Designing a minibinder against elongation factor P

The binder covered a surface made mostly of loops, with a few strands alongside, on elongation factor P from Tropheryma whipplei. The surface included a glycine-rich loop, some hydrophobic side chains and a scattering of charges. The effects described here, like the structures behind them, came from computer prediction rather than measurement, and real binding may differ.

Target sequence: MASTSDIRNGVVLNINGQLNTVIEFQHVKPGKGGAFVRTKLKNILTGKVVDKTFNAGASVVLENVDRRDCTYLYRDADSFVFMDLADYDQIRLTASQVASAANYLSDNQKVVIATHNNAPLYVDLPPSVVLAVTHTEPGVQADRSTGGTKPATLETGYQIQVPLFITVGTRIRVDTRTGAYIGKA

Starting binder: SEEALEQLETLLEEMRKSMEQAQERFELLKRMAARGEADAEIFENFFEDMMEEAQEFMKQMRKILEKLQ

Structure prediction before any mutation:
């Protein structure tokens, strides 16, 4: 049985059936009263960060969340299929588990898949990825109004705003958290 | 001509907007660098992109200025 003495940054706690990663912790021994552990916890599925305090020595439930290095293989209706790079096992995620990461997945894209009890939870992308532009308007004459950017469709089907000099076939680096154009690759 | 002057005003406004977008990209790169997610190559590419964009605006400006002569 685990206790507050086992709390470290990066461990995963099960609290009321929800998985939370410890992102900060502090053992506190006040001059009066009992010792306690302050934590900042990030909910693995929602990303919400909360503060939680535990009495020192209280029981906690630790969970094992495996993070697997994978590569994206293909999409199948509402499923995304990945391959674990260590054992070549195939891992299938639903569209909801992939969520917005779907906008940035090209063939063979390396990702990290988090699993719990061999069940997939979510996909982590690198902070940026390189994708090809498959459609965008040509840079046209001064009679257009663009706001300094124009829409471009990426090889994934996702549309972002790019500088006016970007052309079809250009490989560009895109921020996977915001969809922002970062630069040519 | 009147058409050329209107085109020059439009080009100038596009240049202003493009500069604002470049500044926003630079701010993003700084935040990425603070997180260890950007290296020198990304910054070098940013400045190369700025040069390419400036050259395109200069080319368009020269075409318009030829109409004023």
């Amino acid at each position: 049985m685990a206790s507050t003495s086992d709390i470290r940054n990066g461990v995963v706690l099960n609290i009321n059936g929800q998985l939370n990663t410890v992102i900060e912790f502090q053992h506190v021994k006040p001059g009066k009263g009992g010792a306690f552990v302050r934590t900042k916890l990030k909910n693995i599925l929602t990303g919400k960060v909360v503060d939680k305090t535990f009495n020192a020595g209280a029981s906690v439930v630790l969970e094992n969340v495996d993070r697997r290095d994978c590569t994206y293989l293909y999409r199948d209706a509402d499923s995304f299929v990945f391959m674990d790079l260590a054992d070549y096992d195939q891992i299938r995620l639903t569209a909801s588990q992939v969520a917005s990461a779907a906008n940035y997945l090209s063939d063979n894209q390396k990702v990290v898949i988090a699993t719990h009890n061999n069940a997939p939870l979510y996909v982590d992308l690198p902070p940026s990825v390189v994708l090809a532009v498959t459609h965008t308007e040509p840079g046209v004459q001064a009679d257009r109004s663009t706001g300094g950017t124009k829409p471009a469709t990426l090889e994934t089907g996702y549309q972002i705003q790019v500088p006016l000099f970007i052309t079809v076939g250009t490989r560009i680096r895109v921020d996977t958290r915001t969809g922002a154009y970062i630069g040519k690759a | 001509s009147e058409e050329a002057l209107e085109q020059l005003e439009t080009l100038l406004e596009e240049m202003r907007k493009s500069m604002e977008q470049a500044q926003e990209r630079f701010e993003l790169l700084k935040r990425m660098a603070a997180r260890g997610e950007a290296d020198a190559e990304i910054f070098e590419n940013f400045f190369e992109d700025m040069m390419e964009e400036a050259q395109e605006f200069m080319k368009q400006m020269r075409k318009i200025l030829e109409k004023l002569q």

The binder had 69 residues, arranged as two helices joined by a loop. In each trial, a script mutated the running best, and the variant was compared with that design.

Trial 1. I42E+D49F changed two residues on the binder's second helix. I42 had packed against the target's R173, while D49 had touched F165 and K184 and hydrogen-bonded to Y181 and the K184 backbone. The predicted effect was negative, and the variant could not be placed reliably on the target. Phenylalanine cannot make aspartate's side-chain hydrogen bonds, which may have mattered, but neither mutation could be blamed separately. The starting design remained the running best.

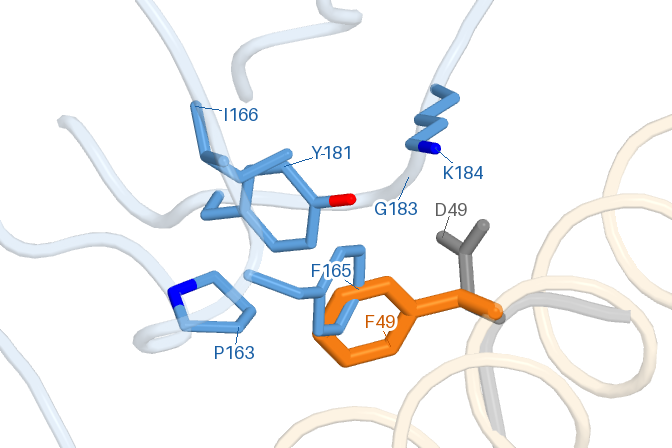
D49F, with the variant laid onto the earlier pose, near the target's F165, Y181 and K184; in the close-ups, the old side chain is gray, the new one orange and the target blue. These views use one predicted model apiece and draw its polar contacts as dashes; the text goes by what most predictions agree on, which may be fewer bonds.

Trial 2. I42M replaced the binder's isoleucine against the target's R173 with methionine. This had a positive predicted effect and became the running best. M42 kept the contact with R173, and the binder's L29 now reached the target's I182. A flexible, unbranched side chain may have fitted better along the arginine's hydrocarbon stem, letting the neighbouring helix settle closer.

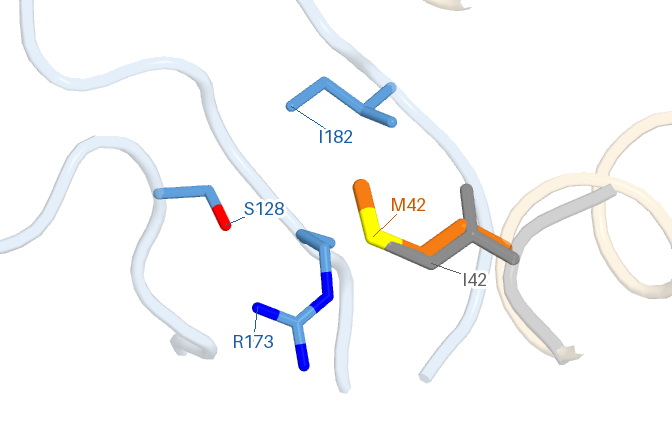
I42M beside the target's S128, R173 and I182.

Trial 3. N45Y put a tyrosine on the second helix, where asparagine had hydrogen-bonded to the backbone of the target's K184. The predicted effect came out negative, so the mutation was dropped. No dependable binding position emerged. A small amide suits an exposed stretch of backbone, and the much larger ring probably could not make the same bond.

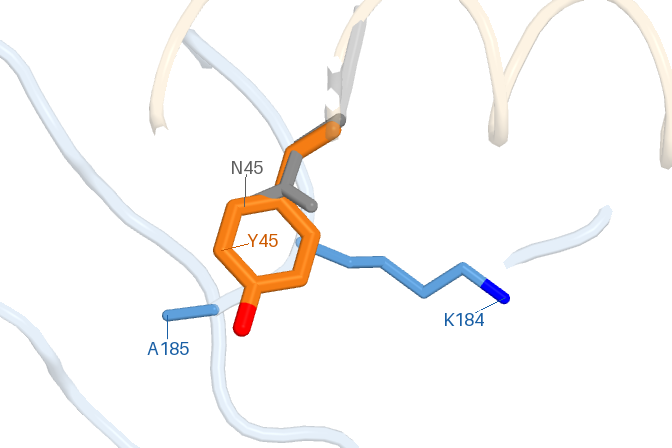
N45Y near the target's K184 and A185.

Trial 4. E53Y swapped a binder glutamate that lay against the target's F165 for tyrosine. The predicted effect was neutral, leaving the running best in place. Y53 touched F165 too, but found no new partner. Pairing aromatic rings can help an interface, yet here it seemed to offer no more than glutamate's short carbon chain had.

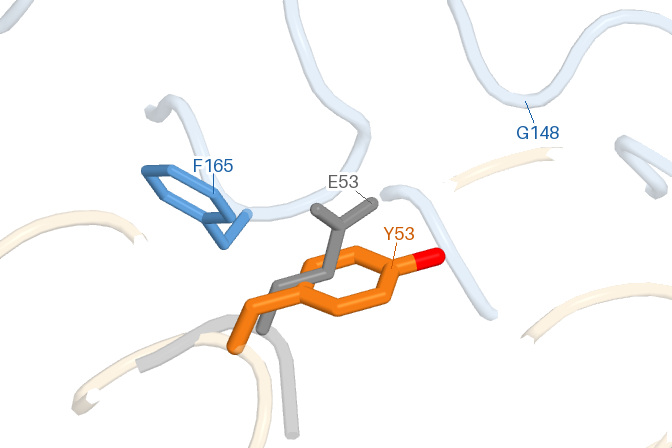
E53Y with the target's G148 and F165.

Trial 5. S18M lengthened a residue on the first helix that had no consistent contact with the target. The prediction was essentially unchanged, and the serine stayed. Methionine made no lasting contact either, so its extra hydrophobic surface apparently had nothing to cover.

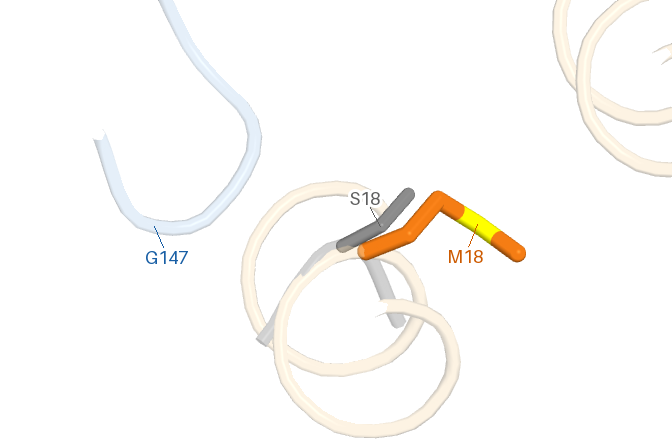
S18M near the target's G147.

Trial 6. Q23E added a negative charge to the first helix, at a glutamine with no regular partner on the target. With a neutral predicted effect, it was not carried forward. E23 also stayed clear of the target, which probably explained the indifference. The binder's Q21 lost touch with the target's T149, at no evident cost.

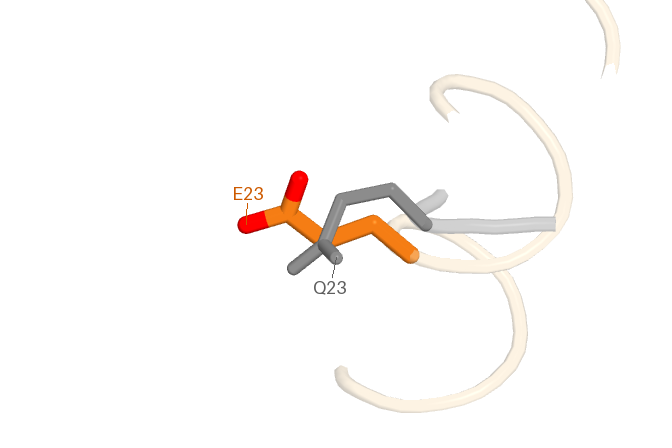
Q23E, with no target residue close enough to be drawn.

Trial 7. E14M+D49T changed one residue on each helix. In the running best, E14 only grazed the target's Q141 and R144, while D49 lay against F165 and K184 and hydrogen-bonded to Y181. Together they had a negative predicted effect and were discarded. The variant's position on the target was uncertain. As in trial 1, losing the aspartate was a plausible cause, but again a second mutation clouded the reading.

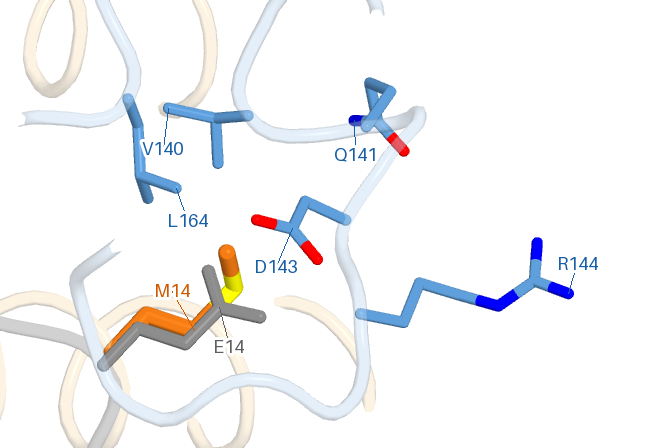
E14M among the target's V140, Q141, D143, R144 and L164.

Trial 8. E14D+E53D shortened two binder glutamates while keeping their charges. E14 had brushed the target's Q141 and R144, and E53 had rested on F165. The predicted effect was negligible, and neither mutation was kept. D14 skimmed R144, D53 still met F165, and the binder's Q21 slipped off T149. The exact length of these acids seemed to matter little.

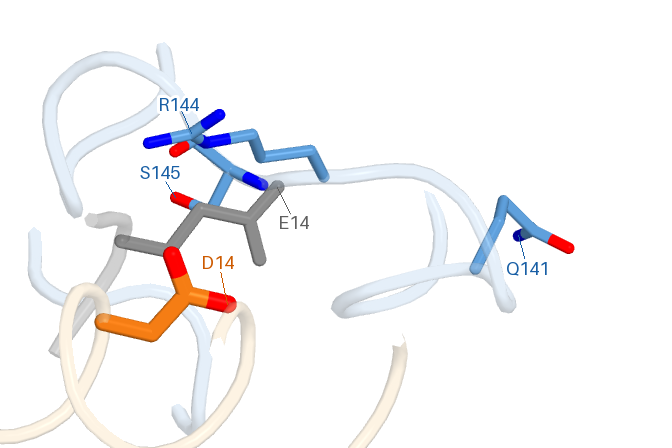
E14D near the target's Q141, R144 and S145.

Trial 9. E14Q exchanged the binder's acid at the fringe of the target's Q141 and R144 for an amide of similar size. The predicted effect was positive, making this the running best, with M42 retained. Q14 packed against the target's L164. On the second helix, F57 and Q60 both gained contact with V140, and Q60 hydrogen-bonded to its backbone. Removing the charge probably made it easier to approach this hydrophobic patch, which would fit the lack of gain with aspartate. Methionine was uncharged too, but had only been tried alongside D49T.

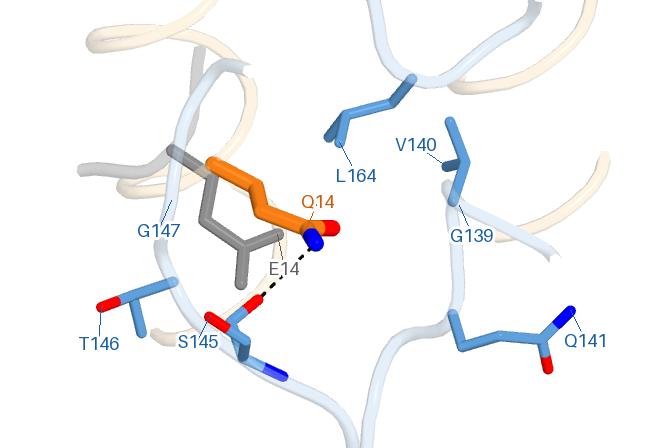
E14Q with the target's V140, Q141, T146 and L164.

Trial 10. R25I placed a branched hydrophobic residue on the first helix, where arginine had lain against the target's Y181. Its predicted effect was negative, and R25 stayed. I25 touched both Y181 and I182, but the binder's Q14 lost L164 and its E52 lost F165. The shorter side chain may have shifted the binder, trading a local gain for losses elsewhere.

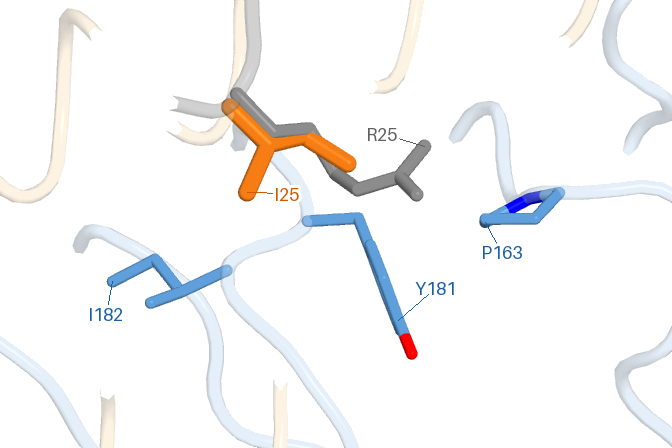
R25I beside the target's P163, Y181 and I182.

Trial 11. R25A cut the same binder arginine, the partner of the target's Y181, down to a methyl group. A strongly negative predicted effect ruled it out. The variant had no convincing placement on the target, probably because alanine was too small to replace the packing against the ring.

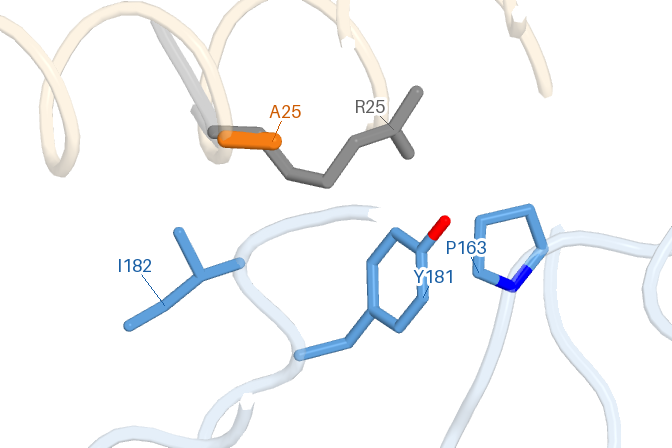
R25A beside the target's P163, Y181 and I182.

Trial 12. L29M+E37S altered the first helix and the connecting loop. L29 had packed against the target's I182, while E37 had touched P127 and formed a salt bridge with R177. The predicted effect was strongly negative, and both mutations were dropped. The binder's position could not be established. Serine could not supply the salt bridge, and may have left the binder's R35 facing the like charge of R177 with nothing to offset it. A poor fit of methionine against I182 was also possible.

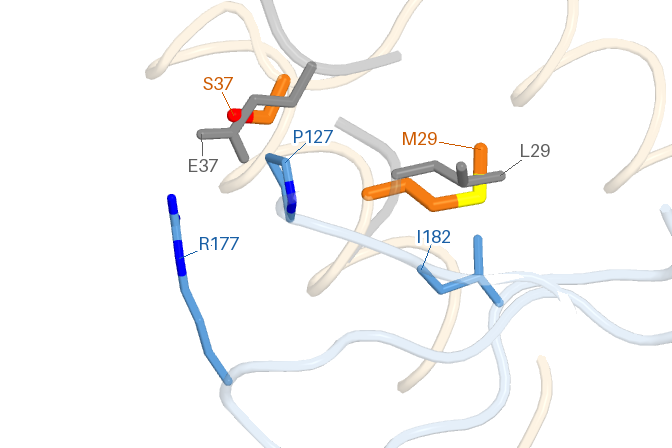
L29M+E37S near the target's P127, R177 and I182.

Trial 13. R25M offered a long, uncharged side chain in place of the binder arginine on the target's Y181. For this variant the predicted effect was sharply negative, so the running best stood. No reliable complex emerged. Since isoleucine, alanine and methionine all fell short, hydrophobic packing alone seemed insufficient. Arginine's reach and its flat, charged tip, which can interact favorably with aromatic rings, may both have mattered, though the contacts did not settle this.

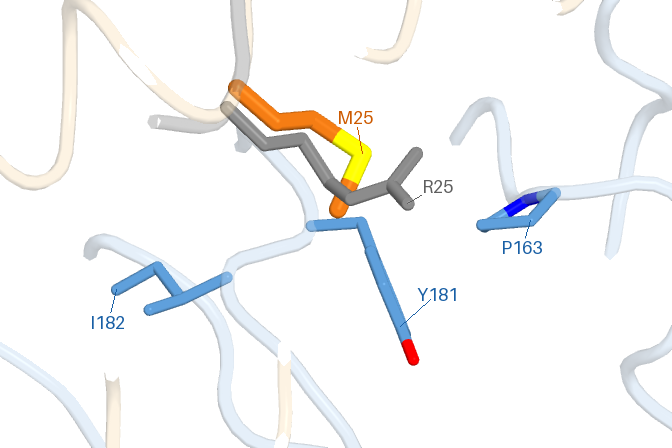
R25M beside the target's P163, Y181 and I182.

Trial 14. Q21H+E56Y introduced a ring on each helix. Q21 had packed against the target's G148 and T149, while E56 had only brushed V140 and F165. The predicted effect was strongly positive, and the pair joined the running best. H21 kept glutamine's contacts and added a hydrogen bond to the G147 backbone. Y56 lay across G139, V140, L164 and F165 and hydrogen-bonded to the V140 backbone. Elsewhere, the binder's E13 gained T146, F57 moved from V140 to L164, Q60 lost its bond to V140, and I64 left A142. Both rings plausibly suited surfaces where packing and backbone hydrogen bonds were available together, but their separate contributions were not tested.

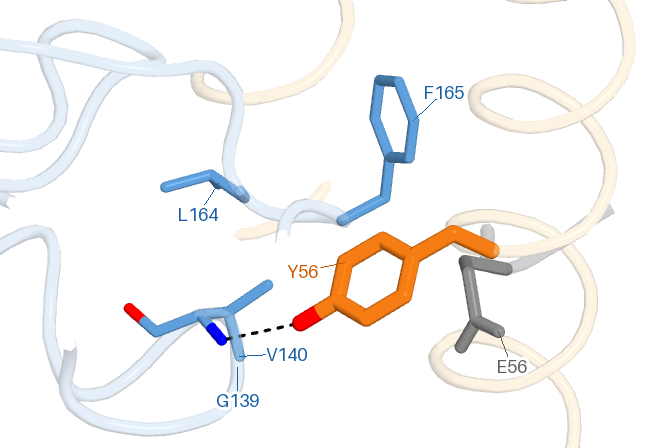
E56Y against the target's G139, V140, L164 and F165.

Trial 15. E66K reversed a charge near the end of the second helix, where glutamate had no persistent contact with the target. The predicted effect was neutral, and the mutation was left out. K66 likewise found no partner, probably lying too far away to matter. The binder's E13 lost its contact with T146 without apparent harm.

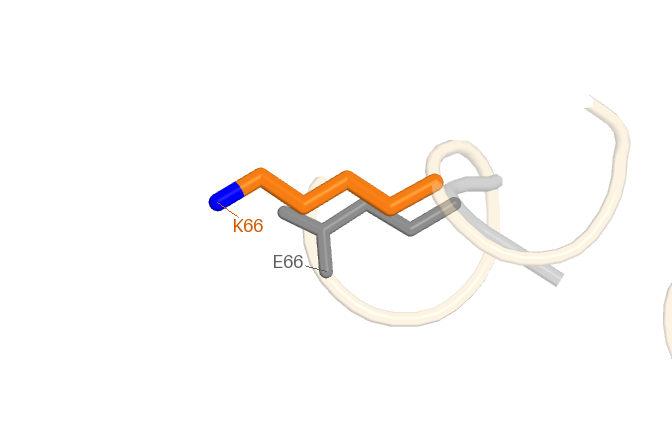
E66K, with no target residue near enough to be drawn.

The overall best was the design from trial 14, carrying E14Q+Q21H+I42M+E56Y. Its predicted improvement over the start was large, and its interface was modelled with confidence.

Final binder: SEEALEQLETLLEQMRKSMEHAQERFELLKRMAARGEADAEMFENFFEDMMEEAQYFMKQMRKILEKLQ

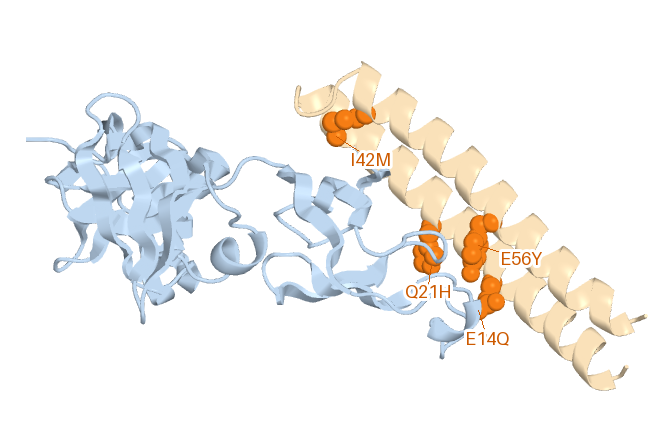
The final complex, with the target pale blue, the binder pale orange and the side chains that differ from the start as orange spheres.

The predictions favored covering the target's V140, L164 and F165 patch with uncharged side chains that could also hydrogen-bond. Glutamine suited binder position 14, where it ended up packing on V140 and L164 and bonding to D143 and the V140 backbone. Tyrosine at 56 on this patch and histidine at 21 on the glycine-rich loop were favored as a pair. Across the site, the predictions preferred arginine at 25 against Y181, flexible methionine at 42 against R173, and the small amide of asparagine at 45 for the K184 backbone.

They also supported keeping aspartate at 49 for Y181 and K184, leucine at 29 for I182 and glutamate at 37 for R177, although these were only changed in pairs of mutations. The changes to avoid were hydrophobic replacements for R25 and a bulky ring at 45, while the substitutions tried at 18, 23, 53 and 66 brought no predicted gain.